The target is a bacterial 3-oxoacyl-[acyl-carrier-protein] reductase.

Target sequence: MLPIKKALITGSSRGIGLAIAERLLDKGWNVTGISRTACPTTNPAYTHYAIDLKNLDPLPHLLKAIAKEKENFDTLICNAGEGAFGHLEEFSYKRIQEILHLNFLSQVYVIKTWLPLMKKRKKGDIICIGSEAALAGKRKGSVYCASKFALRGFIQALRQECAADGIRVTLINPGMVKTPFFDSLNFRHGEERDEWISPEDIADAVSMVLNARQGTVFDEINLSPQKHKVVFG

Starting nanobody binder, numbered sequentially along its chain: EVQLVESGGGLVQAGGSLRLSCAASGFTVSSYSMGWYRQAPGKQRVVVASIYISGSTYYPDSVKGRFTISRDNAKNTVYLQMNSLKPEDTAVYYCAKGGGPGYGGKGHWGQGTQVTVSS

Structure prediction before any mutation:
Amino acid sequence: MLPIKKALITGSSRGIGLAIAERLLDKGWNVTGISRTACPTTNPAYTHYAIDLKNLDPLPHLLKAIAKEKENFDTLICNAGEGAFGHLEEFSYKRIQEILHLNFLSQVYVIKTWLPLMKKRKKGDIICIGSEAALAGKRKGSVYCASKFALRGFIQALRQECAADGIRVTLINPGMVKTPFFDSLNFRHGEERDEWISPEDIADAVSMVLNARQGTVFDEINLSPQKHKVVFG
Amino acid sequence: EVQLVESGGGLVQAGGSLRLSCAASGFTVSSYSMGWYRQAPGKQRVVVASIYISGSTYYPDSVKGRFTISRDNAKNTVYLQMNSLKPEDTAVYYCAKGGGPGYGGKGHWGQGTQVTVSS
Repeated sequence: MLPIKKALITGSSRGIGLAIAERLLDKGWNVTGISRTACPTTNPAYTHYAIDLKNLDPLPHLLKAIAKEKENFDTLICNAGEGAFGHLEEFSYKRIQEILHLNFLSQVYVIKTWLPLMKKRKKGDIICIGSEAALAGKRKGSVYCASKFALRGFIQALRQECAADGIRVTLINPGMVKTPFFDSLNFRHGEERDEWISPEDIADAVSMVLNARQGTVFDEINLSPQKHKVVFG
Repeated sequence: EVQLVESGGGLVQAGGSLRLSCAASGFTVSSYSMGWYRQAPGKQRVVVASIYISGSTYYPDSVKGRFTISRDNAKNTVYLQMNSLKPEDTAVYYCAKGGGPGYGGKGHWGQGTQVTVSS
């Protein structure tokens, strides 16, 4: 009997995170999800922790409590994040902090909590969902792009630190994905099927990373729609 | 202790109907996403109906329009009405409790009930 594989996923209740969770559940994995809101999956192999990842003060304690009961994950999927776009002077100081806390520091805290356990086992995958915004700064994207650039730099360094321990570290950078991510923004992907990426496309990429021969690491995967169309207003 | 007890399975001719029941104890069905799954011999267990806390439902295309999930909160029971049954629907059917919206809640499977559709 083969042991059941286990994943931890942040931002598991909708969009990309939900698509990944459902894909792994359908393949027989146990999935632990961390997000503020409930996950719609009915699969009994899913366990949910309702935690606000923007609030860093209690987060180390909450994560350590989870780790006492769930020590071993084969895979960490760091997906939680939110968009934030506008001219810099339009952001409050508090809002700037929240974006960096959610998109970057919360991911670092999650990885920090389980990395020692993964290194003890000498195997595992850490997969972070970045953004095309990690690759180039754009107008009205200063804070958001900064958060995604920070994640990319962190992941590049972590990849080097984990190599000797048999832990694979991967960054997936999507362009415009058809998700609720854009519901609060003044822009979105185009409407045609070739103008957006599906959340399932990202789940396929995660599956490819996880199925790679041990010894091969996908360092960074960039995905974009066939046509680059942005709709404003 | 959480328990899910399925009943209502059996042998039925193609075109017929069955209603499966899932009596739940140890938790309140309206507080969790609940589902029905099926597993044919040699195949993986797949979802055939879901009912969410909101009351919204989901069905895959293979059963949409033929299967209906519902719940009776007073009886703490979830149902699966299966109409226009086909031989391809032959499987063991399982009731499923999702992990819940809270903190660390576990999901559960029922023991399963056999449905056999003869041609």

Every structure and every effect on binding described here comes from computation, not experiment.

## Trial 1: Ser33Thr

Binder Ser33, in CDR1, rests against target Thr42. The thing to know about Ser33Thr is that it is predicted to weaken the interaction greatly. No reliable binding arrangement emerges, perhaps because a side chain that branches so near the backbone fits poorly here. The starting design remains the running best.

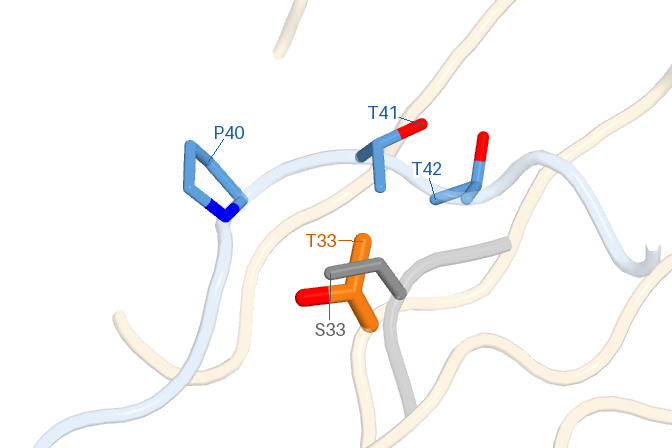
Ser33Thr beside target Pro40, Thr41 and Thr42, with the old side chain gray, the new one orange and target residues blue. Each close-up shows one of several predicted models, with close polar atoms joined by dashes; only those that persist from model to model count as bonds in the text.

## Trial 2: Tyr52Phe

The binder is changed by Tyr52Phe, which removes the hydroxyl from a CDR2 ring lying against target Pro40. What follows is a severe impairment of predicted binding. The binder's placement becomes uncertain, leaving no contacts to explain the loss, and the substitution is dropped.

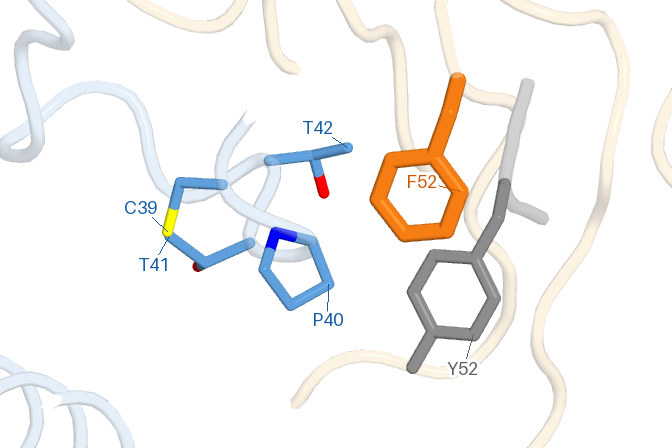
Tyr52Phe beside target Cys39 through Thr42.

## Trial 3: Gly107Tyr

Binder Gly107, in CDR3, only grazes target Pro44 and Tyr46. For Gly107Tyr, the predicted outcome is a large loss of affinity, with no dependable complex. A ring may not fit here, or the loop may need glycine's backbone freedom. Glycine stays.

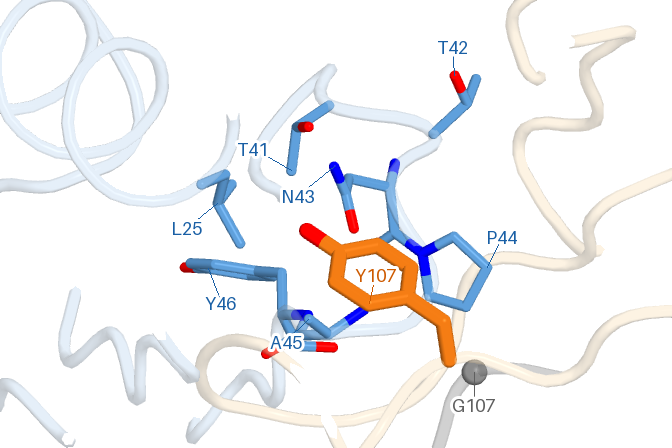
Gly107Tyr, overlaid on the earlier design's pose, near target Pro44 and Tyr46.

## Trial 4: Ser33Asn and His108Val

Binder Ser33 sits against target Thr42, while binder His108 brushes target Pro44. Together, Ser33Asn and His108Val are predicted to strengthen the interaction, and this design becomes the running best.

Asn33 keeps the Thr42 contact and adds hydrogen bonds to the target backbone at Cys39 and Thr41. Val108 still only brushes Pro44, and binder Pro101 eases away from target Ala38. Asparagine branches farther out than threonine, and its amide can both donate and accept hydrogen bonds. That offers a plausible explanation, although neither substitution is tested alone.

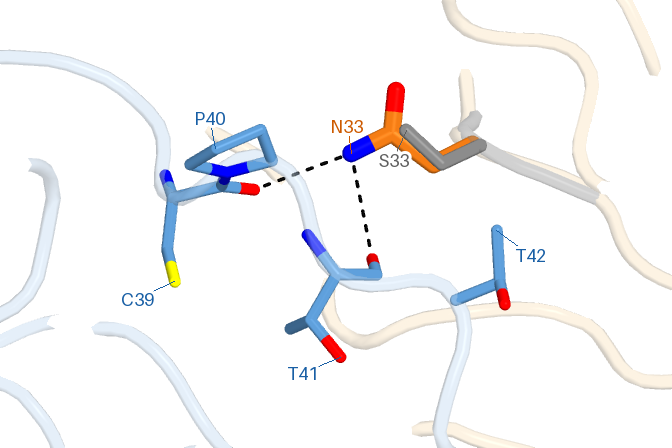
Ser33Asn beside target Cys39 through Thr42.

## Trial 5: Pro101Gly

The binder is changed by Pro101Gly, at a CDR3 position in light contact with target Ala38, His48 and Ala50. What follows is enhanced predicted binding, and the substitution is carried forward.

Gly101 itself only skims target Ala38, Cys39 and His48, and the gains appear in its neighbors. Binder Gly99 and Gly100 form backbone-to-backbone hydrogen bonds with target His48 and Cys39, respectively, and binder Tyr103 settles against target Ala50. Removing proline's rigid ring probably lets the loop lie more closely along the target.

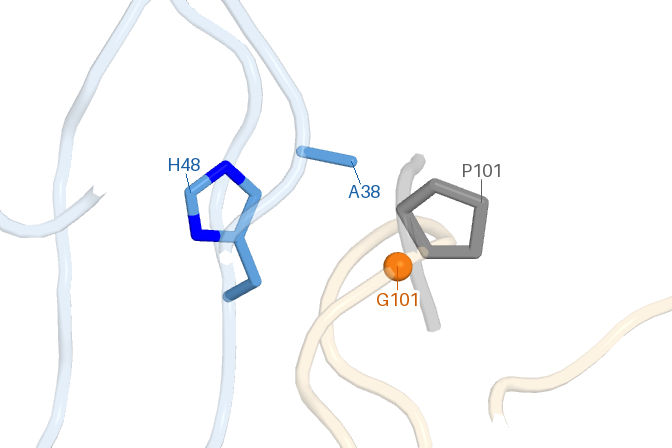
Pro101Gly beside target Ala38 and His48.

## Trial 6: Lys97Arg, Gly98Trp and Gly101Ile

Binder Lys97 grazes target Thr42 and Pro44, Gly98 shares a backbone hydrogen bond with target Thr42, and Gly101 skims target Ala38, Cys39 and His48. For these three substitutions, the predicted outcome is a large loss of affinity. No convincing complex forms, possibly because two bulky side chains obstruct the loop's close approach. None is kept.

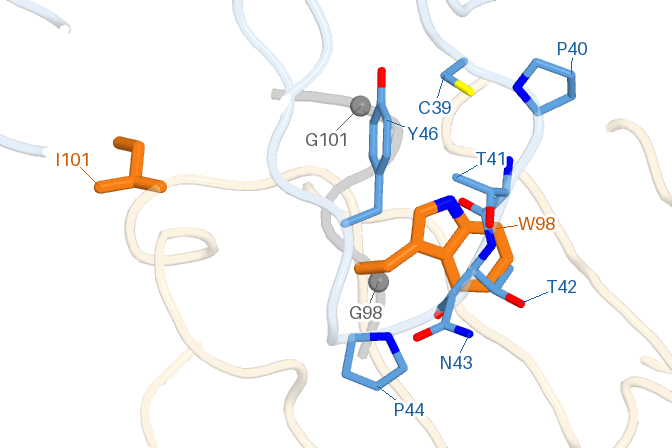
Gly101Ile and Gly98Trp, overlaid on the earlier pose, near target Cys39 through Pro44 and Tyr46.

## Trial 7: Ala96Tyr, Lys97Arg and Gly101Phe

Binder Ala96 lies against target Pro44, while Lys97 and Gly101 make the light contacts just described. The thing to know about enlarging all three is that it sharply weakens the modelled interaction. The binder cannot be placed reliably. Crowding is a reasonable guess, but no single substitution can be blamed, and the running best stands.

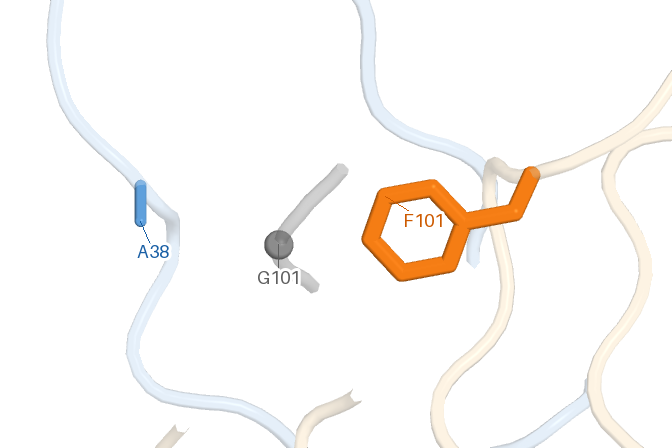
Gly101Phe, overlaid on the earlier pose, near target Ala38.

## Trial 8: Tyr52Phe, Gly100His and Gly104Arg

The binder is changed at Tyr52, which now rests on target Pro40 and Thr41, and at Gly100 and Gly104, whose backbones bond to those of target Cys39 and His48, respectively. Predicted binding is enhanced, giving a new running best.

Phe52 extends its contact to target Thr42, and His100 trades the Cys39 bond for packing against target His48. Arg104 has no lasting contact, but binder Gly101 takes over backbone pairing with His48. Binder Tyr103 loses its packing against target Tyr49 and Ala50. The loop appears to have shifted along the target strand. Notice that Tyr52Phe alone fares badly in trial 2: its effect may depend on the surrounding sequence, or its companions may outweigh it.

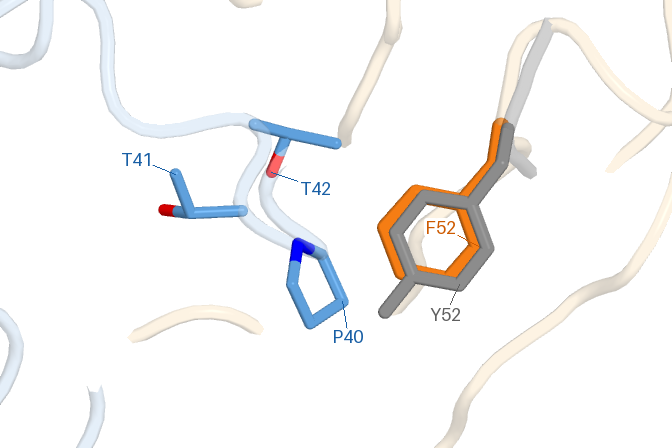
Tyr52Phe beside target Pro40, Thr41 and Thr42.

## Trial 9: Lys106Gly

Binder Lys106, in CDR3, has no persistent contact with the target. For Lys106Gly, the predicted outcome is essentially no change in affinity. Glycine makes no lasting contact either, suggesting that this side chain contributes little. The running best keeps its lysine.

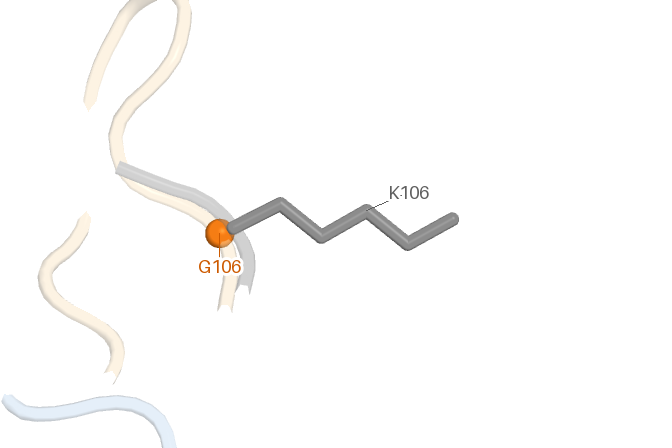
Lys106Gly, with no target residue close enough to draw.

## Trial 10: Ile53Ser and Tyr58Lys

Neither Ile53 nor Tyr58, both in the binder's CDR2, touches the target consistently. Ile53Ser and Tyr58Lys together are predicted to strengthen the interaction, and both join the running best. The new residues also lack stable contacts, and binder Ser50 loses its hydrogen bond to target Thr42, so the contacts do not explain the gain.

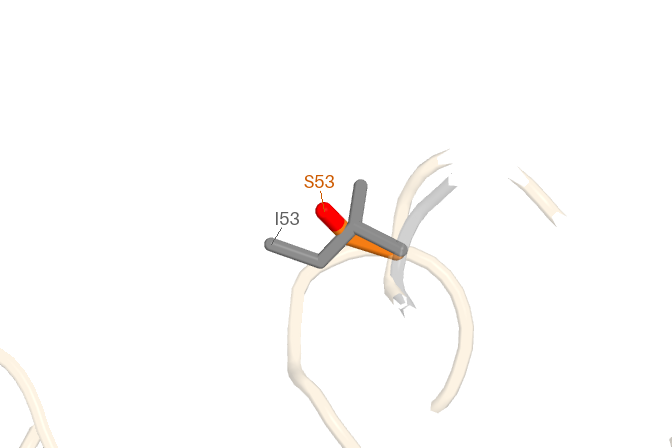
Ile53Ser, with no target residue near enough to show.

## Trial 11: His100Asn and Gly102Arg

The binder is changed at His100, which leans on target His48, and Gly102, which brushes target Glu69. What follows is impaired predicted binding, and the pair is set aside.

Asn100 contacts target Tyr46 and His48, Arg102 finds no regular partner, and binder Arg104 reaches target Tyr49. However, binder Gly99 and Gly101 lose their backbone bonds to His48, and binder Asn33 loses its bond to target Cys39. The added packing seems too little to repay those hydrogen bonds.

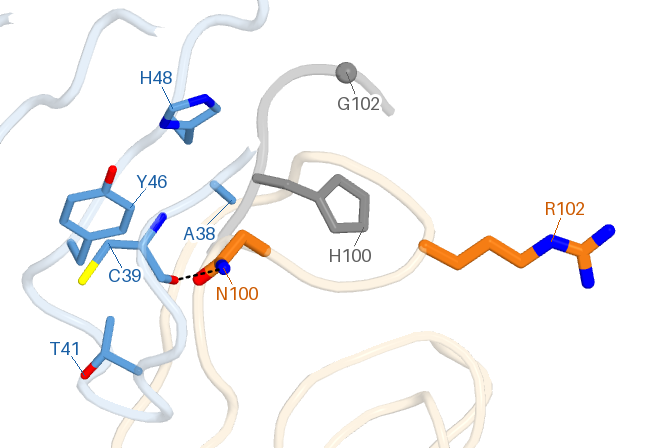
His100Asn and Gly102Arg, with the old binder overlaid on the new pose, near target Cys39, Tyr46 and His48.

## Trial 12: Gly101Trp

Binder Gly101 pairs through its backbone with target His48. For Gly101Trp, the predicted outcome is a large loss of affinity, so glycine stays.

Tryptophan keeps that bond, packs against target Tyr49, Ile51 and Leu62, and hydrogen-bonds to target Glu69. These contacts do not account for the loss, though strain in the loop might. A richer set of contacts need not mean a better design.

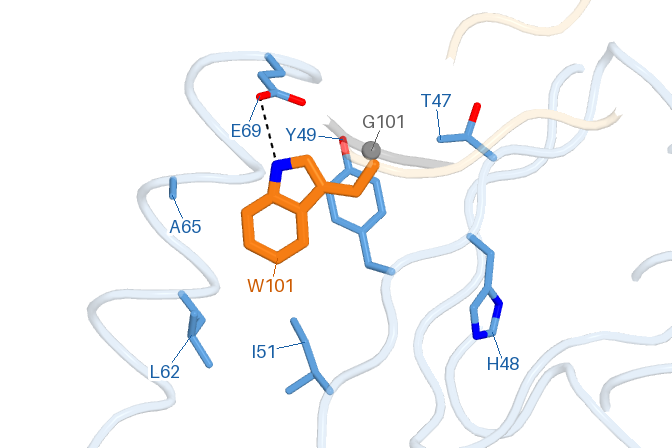
Gly101Trp among target His48, Tyr49, Ile51, Leu62 and Glu69.

## Trial 13: Lys97Tyr, His100Ser and Gly101Ile

Binder Lys97 lightly touches target Thr42 and Pro44, while binder His100 and Gly101 engage target His48 through packing and backbone pairing. This combination is predicted to weaken the interaction greatly and is discarded. No trustworthy arrangement emerges. The result fits a preference for glycine at 101, without isolating it.

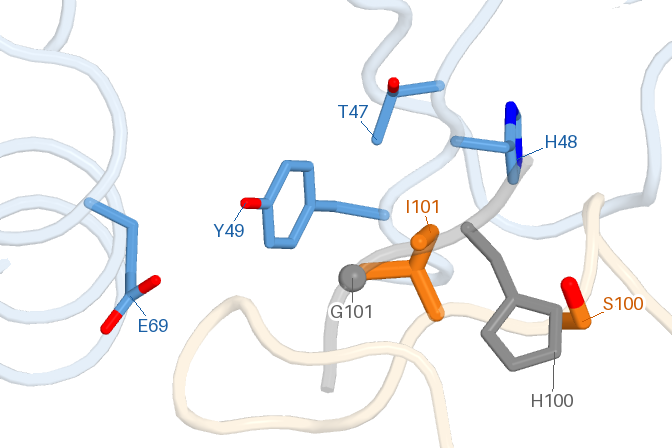
Gly101Ile and His100Ser beside target Thr47, His48, Tyr49 and Glu69.

## Trial 14: Met34His, Ser50Tyr and Gly101Val

The binder is changed at Met34 and Ser50, both grazing target Thr42, and at Gly101, a backbone partner of target His48. Severe impairment of predicted binding follows, and the running best holds. With no settled complex to inspect, crowding near Thr42 and a stiffer CDR3 are both possible causes.

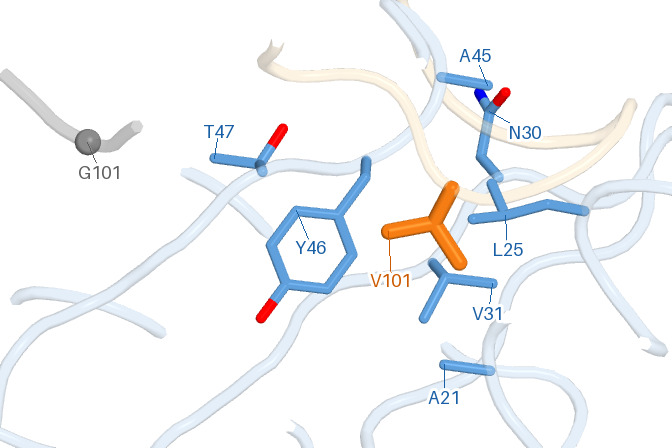
Gly101Val, overlaid on the earlier pose, near target Leu25, Ala45, Tyr46 and Thr47.

## Trial 15: Lys97Ser and Gly107Leu

Binder Lys97 and Gly107 both skim target Pro44, and Lys97 also brushes target Thr42. For this pair, the predicted outcome is a large loss of affinity, and neither is kept. The binder's position is unresolved. As in trial 3, a bulky residue at 107 may interfere, though losing the lysine could also matter.

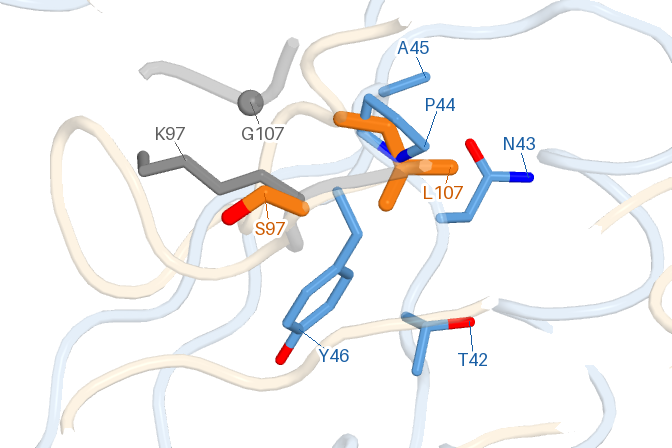
Lys97Ser and Gly107Leu, overlaid on the earlier pose, near target Thr42 through Tyr46.

## Trial 16: Asn33Phe, Gly35Leu and Phe52Tyr

Binder Asn33 bonds to the target backbone at Cys39 and Thr41 and rests on Thr42. Binder Gly35 grazes that same threonine, and Phe52 covers target Pro40 through Thr42. The thing to know about replacing all three is that it greatly weakens the predicted interaction. No credible complex remains, plausibly because the amide is lost while bulk is added around Thr42. The running best is unchanged.

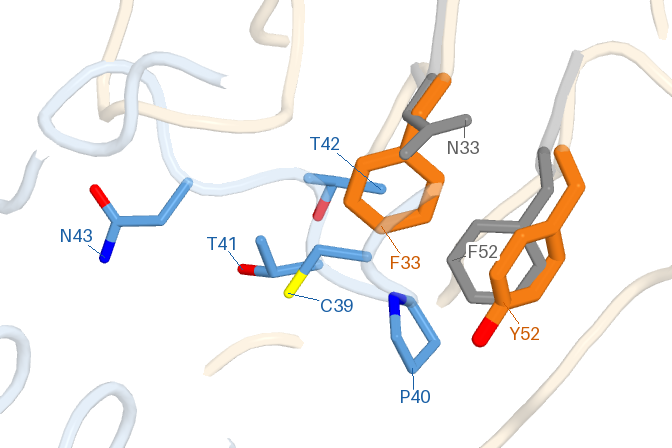
Phe52Tyr and Asn33Phe, overlaid on the earlier pose, near target Cys39 through Asn43.

## Trial 17: Gly107Met

The binder is changed by Gly107Met, where glycine just reaches target Pro44. What follows is a steep fall in predicted binding, with no reliable placement, and the substitution is rejected. Even a flexible, unbranched side chain fares poorly, supporting the idea that this position needs glycine's small size or backbone freedom.

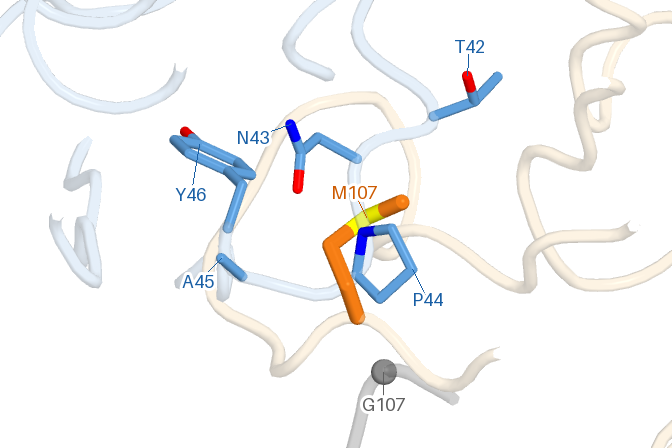
Gly107Met, overlaid on the earlier pose, near target Thr42 through Tyr46.

## What this target wants

The overall best is the design from trial 10, predicted to bind far better than the start. It carries Ser33Asn, Tyr52Phe, Ile53Ser, Tyr58Lys, Gly100His, Pro101Gly, Gly104Arg and His108Val, and its interface is modelled with confidence.

Final sequence: EVQLVESGGGLVQAGGSLRLSCAASGFTVSSYNMGWYRQAPGKQRVVVASIFSSGSTKYPDSVKGRFTISRDNAKNTVYLQMNSLKPEDTAVYYCAKGGHGGYRGKGVWGQGTQVTVSS

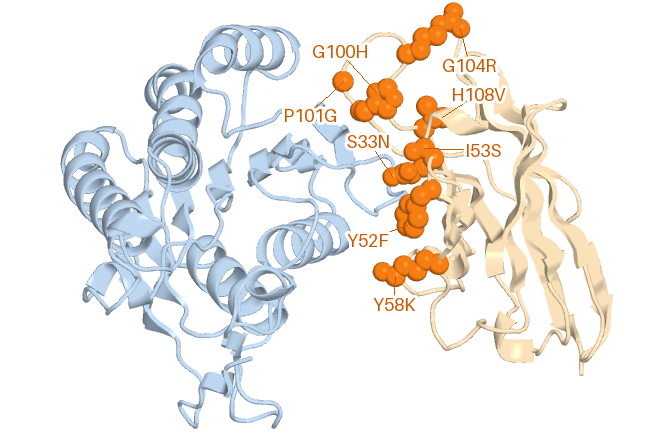
The whole final complex, with the target pale blue, the binder pale orange and side chains that differ from the start as orange spheres.

The predictions favor a binder that surrounds the target loop from Cys39 to Pro44. A compact amide at binder position 33 bonds to that loop's backbone, and an aromatic ring at 52 covers target Pro40 through Thr42. The binder's framework contributes too: Tyr37 packs against and hydrogen-bonds to target Thr42 and Asn43, Trp109 joins the small CDR3 residue Ala96 against target Pro44, and Gln44 bonds to the backbone of target Asp26.

In CDR3, the predictions favor close backbone pairing. Binder Gly98 pairs with target Thr42, Gly99 with target Tyr46 and His48, and Gly101 with target His48, against which binder His100 also packs. They most clearly disfavor large side chains at binder positions 101 and 107, and threonine at 33. Added bulk at 35, 50, 96 and 98 is also suspect, though tested only in combinations. Above all, they favor keeping these CDR3 glycines and their backbone hydrogen bonds over adding side-chain contacts.